Computed single-substitution trials of a helical minibinder against a small secreted protein from leotiomyceta

The target was a small secreted protein from leotiomyceta, possibly one domain of a longer sequence.

Target sequence: MKFSAQIALVAATLAQAATVNVCKGQGKTECIPIDAPAFICTNLVSADGRPFISGYTDGAVCDIYSSSGCGGTGNTVDGEGWSRFPFNVWSVEC

Starting minibinder, 83 residues: SPLSPEELERRREERRAAFSERLKELIDERGAGRSEEERRTLYKYMEVAIKELDPVFPHIESEEEVEELAEAMADVFFALIDQ

This is the structural model for those sequences.
Amino acid sequence: MKFSAQIALVAATLAQAATVNVCKGQGKTECIPIDAPAFICTNLVSADGRPFISGYTDGAVCDIYSSSGCGGTGNTVDGEGWSRFPFNVWSVEC
Amino acid sequence: SPLSPEELERRREERRAAFSERLKELIDERGAGRSEEERRTLYKYMEVAIKELDPVFPHIESEEEVEELAEAMADVFFALIDQ
Repeated sequence: MKFSAQIALVAATLAQAATVNVCKGQGKTECIPIDAPAFICTNLVSADGRPFISGYTDGAVCDIYSSSGCGGTGNTVDGEGWSRFPFNVWSVEC
Repeated sequence: SPLSPEELERRREERRAAFSERLKELIDERGAGRSEEERRTLYKYMEVAIKELDPVFPHIESEEEVEELAEAMADVFFALIDQ
């Protein structure tokens, strides 16, 4: 394939994933790690029904959303993250 | 004589347009049974790929090479969303 190196670079870019730590306690406490593939909306599941109210990433810049399916209100999250999200977060896309 | 900068830019734009059109056709065909969210992801992949492949377009020498590149990229996209 004439352009195989360039195809591989695109594939590597698209195959990236971030770790997003979403937390039920304020101040980034009671956190679970979420694997968030790049460019894909990831819905968050809360086993006990409590909302995710804080969080941070492994350094990637992602978008957080107040509804599932990356709906509702949105904002960004990065490695610094939020000690308190501006809304309860139910989906993320990196 | 070699192509002027303006002629090279027109060729690049022509090849990018042909690639983009063909890739969109492949996404639409192969993605027809996919969810709205999956199709949204495929179009986002296309946007990223076109940007990243920008240096390649002047070096595409035939319509066959456009088709091959578009098919290879579509294969990547569908492999990723099936992962």

All structures were modelled, and effects on binding were judged in silico from a model's own rating of each interface; nothing reported here was measured.

Trial 1 introduced Glu61Gln, in the loop between binder helices 2 and 3, into the starting design, the first incumbent. Predicted affinity was at parity, and the starting design was retained. Glu61 had formed a salt bridge with target Lys2; Gln61 replaced it with a hydrogen bond to the same residue. The neutral side chain still offered Lys2 a polar partner, which may be why the loss of charge cost little.

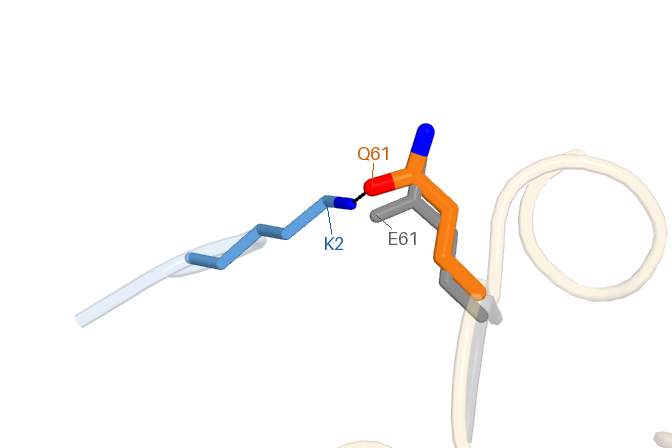
Close-up of Glu61Gln, with the old side chain in gray, the new one in orange and target Lys2 in blue. In every panel, a dashed line is a polar contact in that particular model; some don't hold up in repeat predictions, and the text doesn't count them.

Trial 2 tested Val56Leu, on helix 2 of the binder. The computed affinity change was flat, and the incumbent stayed in place. Both Val56 and Leu56 packed against target Phe3 and Gln6. Nearby, binder Glu65 gained a contact with Phe3, while the backbone hydrogen bond from binder His59 to target Lys2 was lost. The substitution exchanged one nonpolar side chain for a slightly larger one, consistent with a small effect.

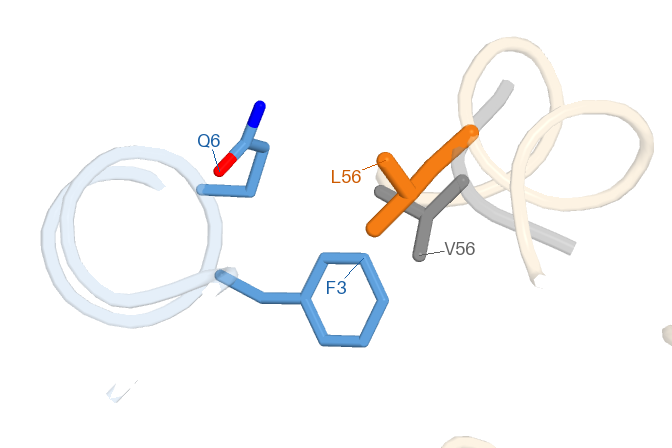
Close-up of Val56Leu with target residues Phe3 and Gln6.

Trial 3 made Val48Leu, also on helix 2. Binding to the target was predicted to be worse, so Val48 was kept. The valine had packed on target Leu14 and Phe39, and the leucine packed on the same two residues. The listed contacts therefore do not explain the loss; the extra bulk may have been poorly accommodated, but that is only an inference.

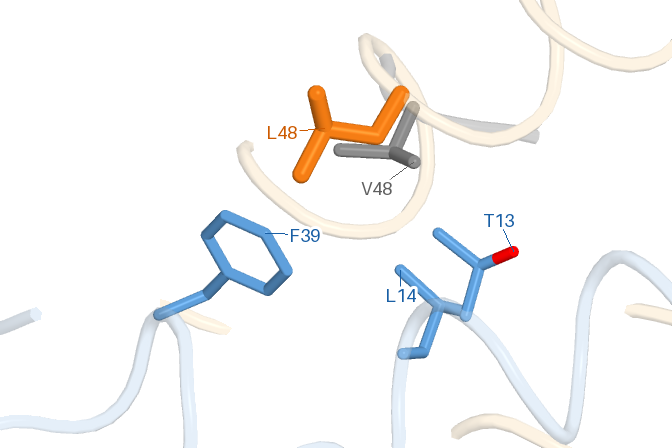
Close-up of Val48Leu with target residues Thr13, Leu14 and Phe39.

Trial 4 placed Leu69Lys on helix 3. The variant probably bound the target worse, according to the prediction, and the incumbent was unchanged. Leu69 had packed on target Phe3 and Ile7; Lys69 kept only Phe3. The binder also lost the His59 backbone hydrogen bond and the Glu61 salt bridge to target Lys2, along with the packing of Glu65 on that residue. A likely contributor was the new positive charge in a region that already held the positively charged Lys2.

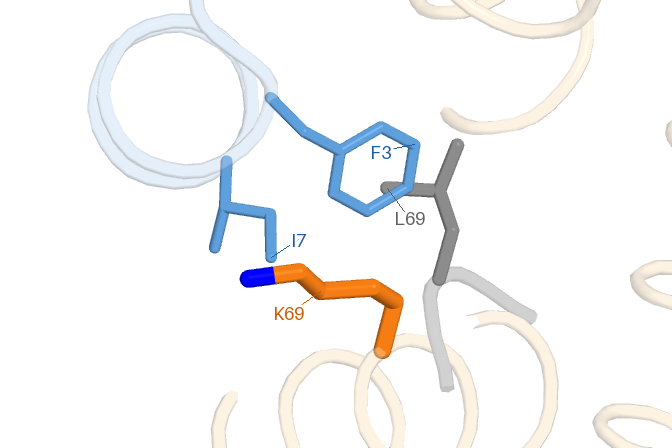
Close-up of Leu69Lys with target residues Phe3 and Ile7.

Trial 5 introduced Ala49Val on helix 2. Predicted affinity was again at parity, and Ala49 was retained. The alanine had made only marginal contact with target Val10, whereas Val49 packed against it. The added nonpolar contact brought no predicted benefit, and the contacts do not show why.

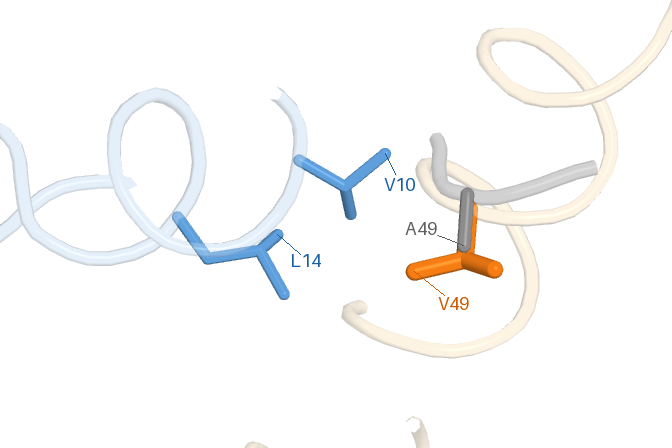
Close-up of Ala49Val with target residues Val10 and Leu14.

Trial 6 tested Ala49Tyr at the same position. The computed affinity change was strongly downward, and the incumbent stood. No reliable placement against the target was obtained for this variant, so there were no new contacts to interpret. Tyrosine is far larger than alanine, and its bulk may have been incompatible with the modelled arrangement at this point on the helix.

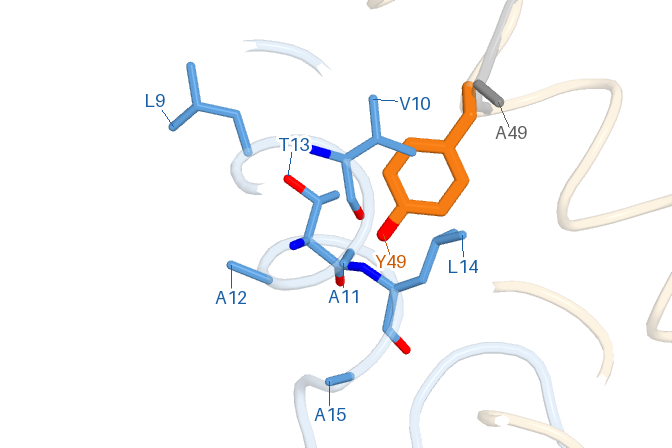
Close-up of Ala49Tyr, laid onto the earlier design's pose, with target residues Leu9 to Ala15.

Trial 7 made Met73Phe on helix 3. Binding to the target was predicted to be essentially unaffected, and Met73 was kept. Both side chains packed on target Ile7 and Val10, although binder Leu53 lost its own contact with Val10. Both are large and nonpolar, which may explain why the aromatic ring made little difference.

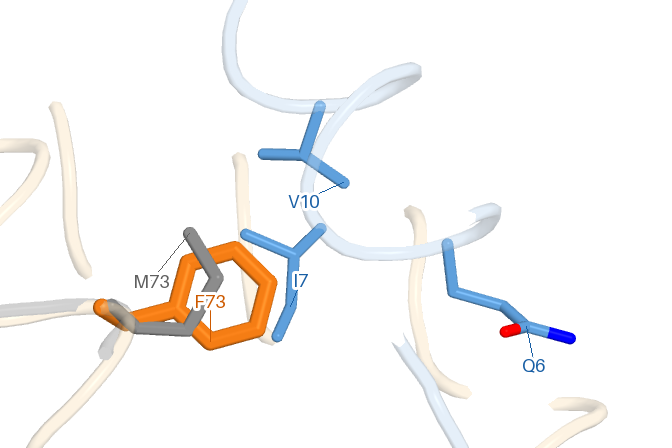
Close-up of Met73Phe with target residues Gln6, Ile7 and Val10.

Trial 8 placed Tyr45Met on helix 2. The variant probably bound the target worse, as modelled, and was not carried forward. Tyr45 had packed on target Leu14 and Phe39; Met45 held Leu14 but exchanged Phe39 for Ile40. Binder Glu37 meanwhile came to pack on target Cys41 and Gly69, without an overall predicted benefit. The loss of an aromatic partner for Phe39 is a plausible reason.

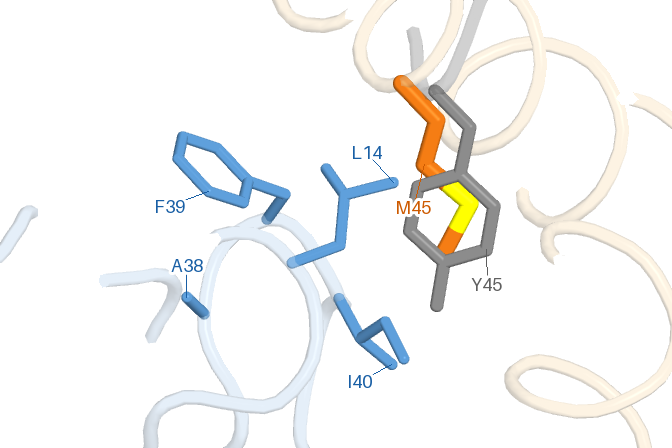
Close-up of Tyr45Met with target residues Leu14, Ala38, Phe39 and Ile40.

Trial 9 tested Tyr45Ile at the same position. A loss in predicted affinity followed, and Tyr45 remained. Ile45 still packed on target Leu14 but no longer on Phe39, and it gained no replacement contact. As with methionine, a nonpolar side chain without a ring did not preserve the tyrosine's contact with Phe39.

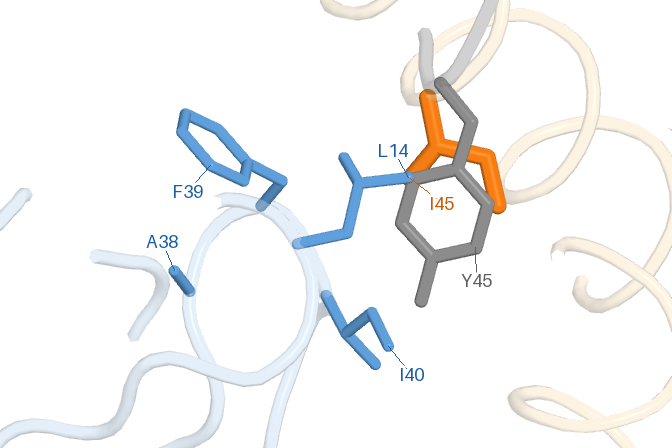
Close-up of Tyr45Ile with target residues Leu14, Ala38, Phe39 and Ile40.

Trial 10 returned to the loop between helices 2 and 3 with Glu61Asn. The computed affinity change was flat, and the incumbent was retained. The salt bridge from Glu61 to target Lys2 gave way to a marginal contact from the shorter, neutral asparagine. Binder Glu65, which also formed a salt bridge with Lys2 in the incumbent, may have made the charge at position 61 partly redundant.

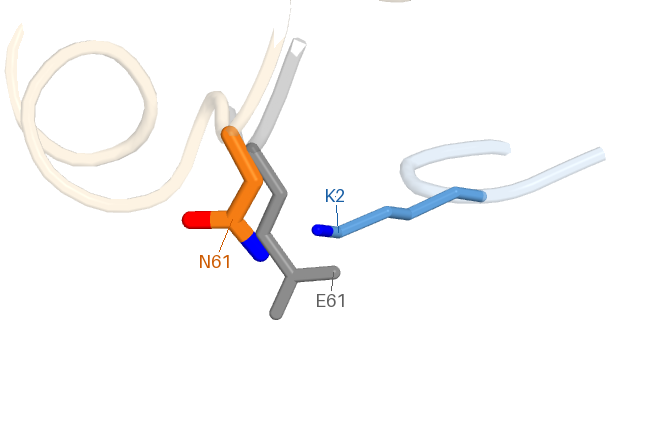
Close-up of Glu61Asn with target residue Lys2.

Trial 11 introduced Glu37Leu on helix 2. Binding to the target was predicted to be better, and the variant became the new incumbent. Glu37 had made only slight contact with target Cys41 and Gly69, while Leu37 packed on Gly69. Binder Thr41 gained a side-chain hydrogen bond to the backbone of target Phe39 and packed on that residue, and binder Lys44 now packed on target Glu93. A nonpolar side chain may simply have suited the surface beside Gly69 better than a charged one.

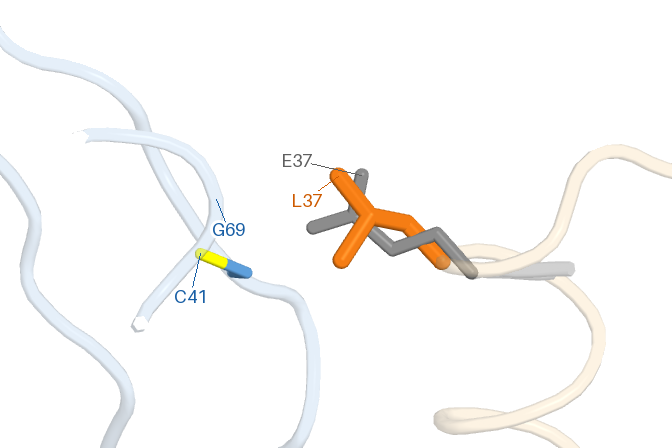
Close-up of Glu37Leu with target residues Cys41 and Gly69.

Trial 12 made Leu53Ala, on helix 2, in the incumbent carrying Leu37. The variant probably bound the target about equally well, by prediction, and Leu53 was kept. Leu53 had packed on target Gln6 and Val10; Ala53 retained only a marginal contact with Gln6. The backbone of binder Glu52 gained a hydrogen bond to Gln6, which may have offset some of the lost nonpolar packing.

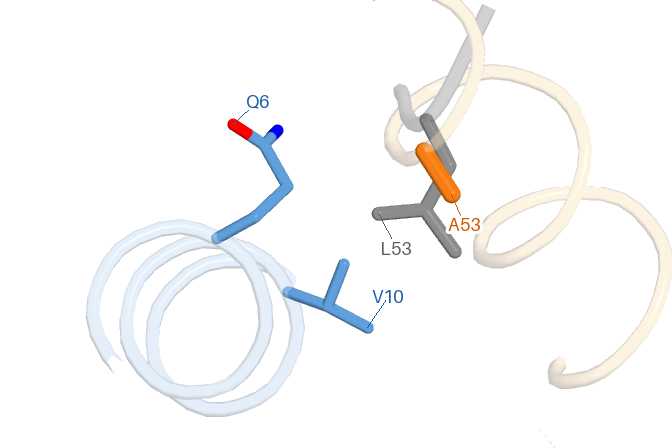
Close-up of Leu53Ala with target residues Gln6 and Val10.

Trial 13 tested Arg40Leu on helix 2. Predicted affinity showed a loss, and the incumbent was unchanged. Arg40 had formed a salt bridge with target Glu93, whereas Leu40 made no stable contact with the target. Binder Thr41 also lost both its hydrogen bond to the Phe39 backbone and its packing on Phe39. Leucine carries no charge with which to pair Glu93, a probable part of the cost.

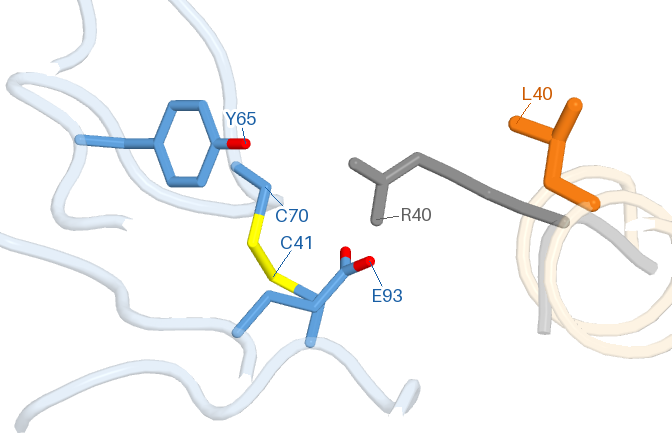
Close-up of Arg40Leu with target residues Cys41, Tyr65, Cys70 and Glu93.

Trial 14 placed Val56Ser on helix 2. The computed affinity change was flat, and Val56 was retained. The valine had packed on target Phe3 and Gln6; the serine kept Phe3 and lost Gln6. Serine is smaller and more polar, yet the prediction tolerated it, as it had the larger leucine, suggesting that this position was not demanding.

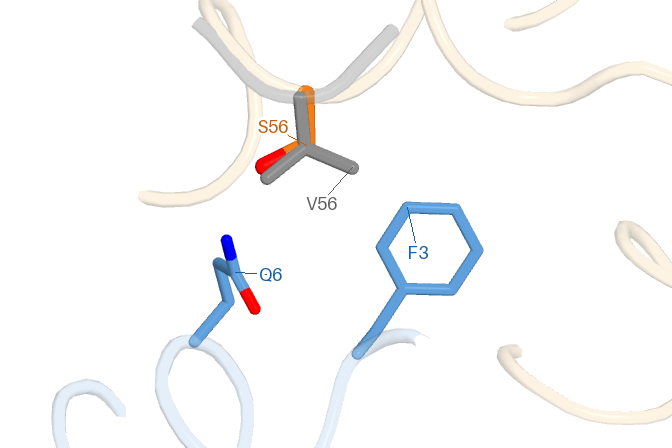
Close-up of Val56Ser with target residues Phe3 and Gln6.

Trial 15 made Leu37Ile on helix 2. Binding to the target was predicted to be worse, so Leu37 stayed. The leucine had packed on target Gly69, but Ile37 made only slight contact with Gly69 and Cys41. The two side chains are equally nonpolar and alike in size, so the difference probably lay in their shape.

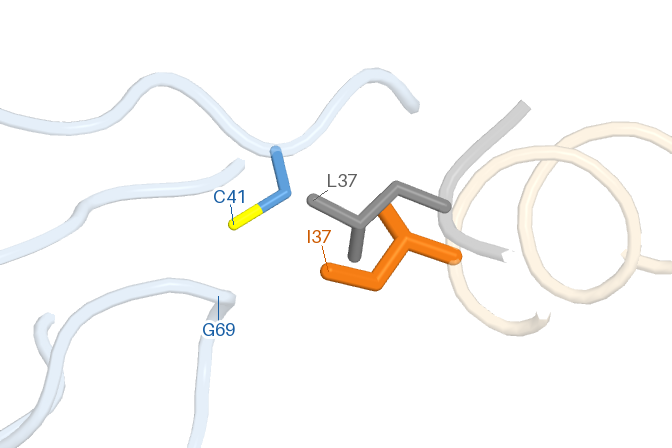
Close-up of Leu37Ile with target residues Cys41 and Gly69.

Trial 16 tested Leu37Val at the same position. The variant probably bound the target worse, according to the model, and was set aside. Val37 made no stable contact with the target, and binder Lys44 lost its packing on target Glu93. Valine is smaller than leucine, which may have left Gly69 without a partner.

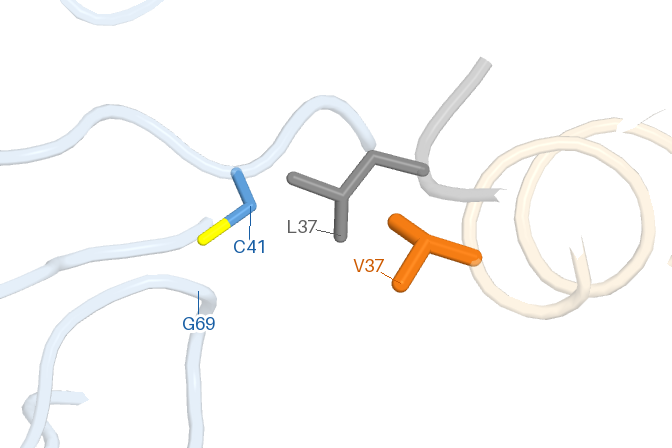
Close-up of Leu37Val with target residues Cys41 and Gly69.

Trial 17 introduced Thr41Ile on helix 2. A large loss in predicted affinity resulted, and the incumbent was retained. Thr41 had packed on target Phe39 and hydrogen-bonded to its backbone; Ile41 packed on target Ile40 instead. Also lost were the packing of binder Leu37 on Gly69, the Arg40 salt bridge with Glu93 and the packing of Lys44 on Glu93. Isoleucine has no hydroxyl group, so it could not replace the threonine's hydrogen bond.

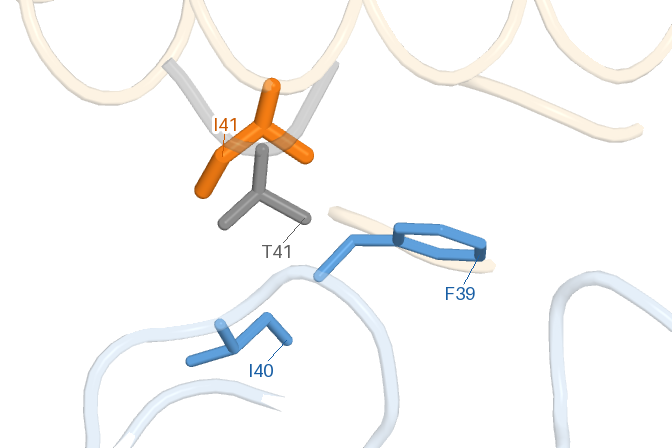
Close-up of Thr41Ile with target residues Phe39 and Ile40.

Trial 18 placed Leu69Asp on helix 3. The computed affinity change was flat, and Leu69 was kept. Asp69 held target Phe3 but lost Ile7. Contacts to target Lys2 from binder His59, Glu61 and Glu65 were weakened or lost, as they had been with lysine, while binder Leu53 and Phe57 gained packing on Phe3. Those gains may have compensated, and aspartate, unlike lysine, added no positive charge near Lys2.

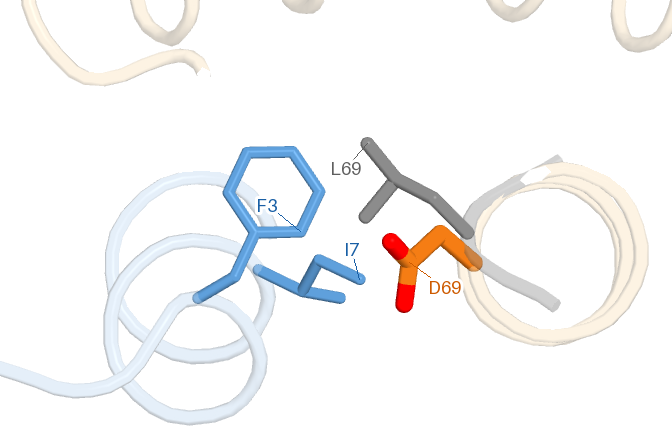
Close-up of Leu69Asp with target residues Phe3 and Ile7.

Trial 19 made Val48Ser on helix 2. Binding to the target was predicted to be better, and the variant replaced the incumbent. Val48 had packed on target Leu14 and Phe39; Ser48 kept Phe39 and gave up Leu14. The gain therefore did not come from added contact at this position. Together with the loss predicted for leucine, it suggests that a small side chain was preferred here.

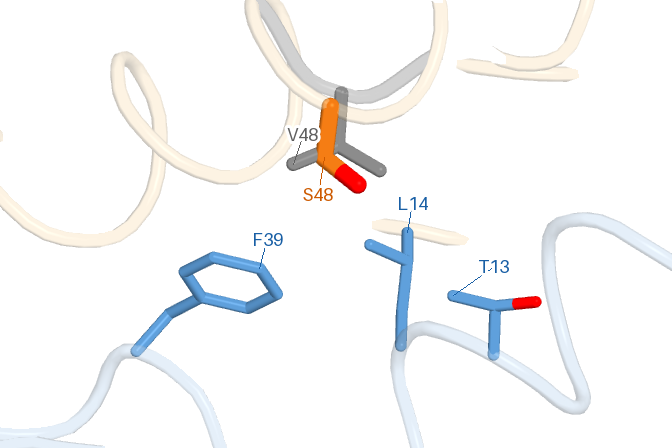
Close-up of Val48Ser with target residues Thr13, Leu14 and Phe39.

The best design overall was the one from trial 19, which carried Glu37Leu + Val48Ser and was predicted to bind better than the starting design.

Final minibinder sequence: SPLSPEELERRREERRAAFSERLKELIDERGAGRSELERRTLYKYMESAIKELDPVFPHIESEEEVEELAEAMADVFFALIDQ

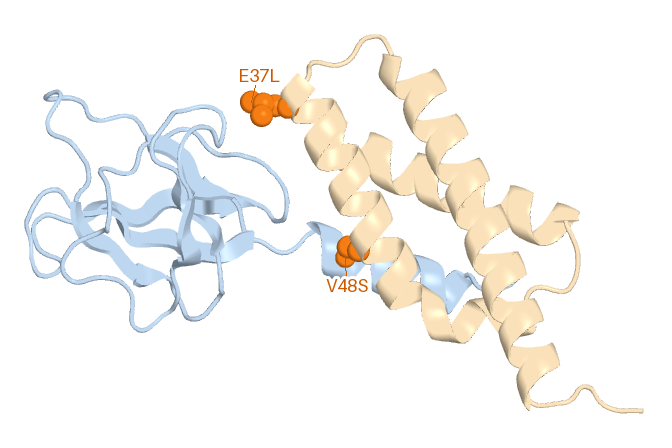
The whole final complex, with the target in pale blue, the binder in pale orange and the side chains that differ from the start as orange spheres.

For this target, the predictions favor a binder whose helix 2 meets the Phe39 to Cys41 loop, Gly69 and Glu93, while helix 3 lies along the nonpolar face of the target's N-terminal helix. On helix 2, position 37 favored leucine over glutamate, isoleucine and valine. Position 40 favored arginine, whose positive charge can pair with target Glu93, and position 41 favored threonine, which combines modest size with a hydrogen bond to the Phe39 backbone. Position 45 favored tyrosine, since neither methionine nor isoleucine kept its contact with Phe39. Position 48 favored serine over valine and valine over leucine, and position 49 accepted alanine or valine but not tyrosine.

Other positions were more permissive. Position 56 tolerated valine, leucine or serine, position 53 leucine or alanine, and position 73 methionine or phenylalanine. At position 61, glutamate was matched by glutamine and asparagine, so its salt bridge with Lys2 appeared dispensable while Glu65 was present. Position 69 accepted leucine or aspartate but not lysine, although the two charged variants were tested in different incumbents. Lys44, Glu65, Ala72, Val76, Phe77 and Leu80 also touched the target in the final model but were never varied, so their importance is unknown.

The predictions advise against bulk at positions 48 and 49, a positive charge at position 69, and the loss of the polar groups at positions 40 and 41. They also caution against judging a substitution by its contacts alone: Ala49Val added packing without predicted benefit, whereas Val48Ser gave up a contact and was still predicted to improve binding.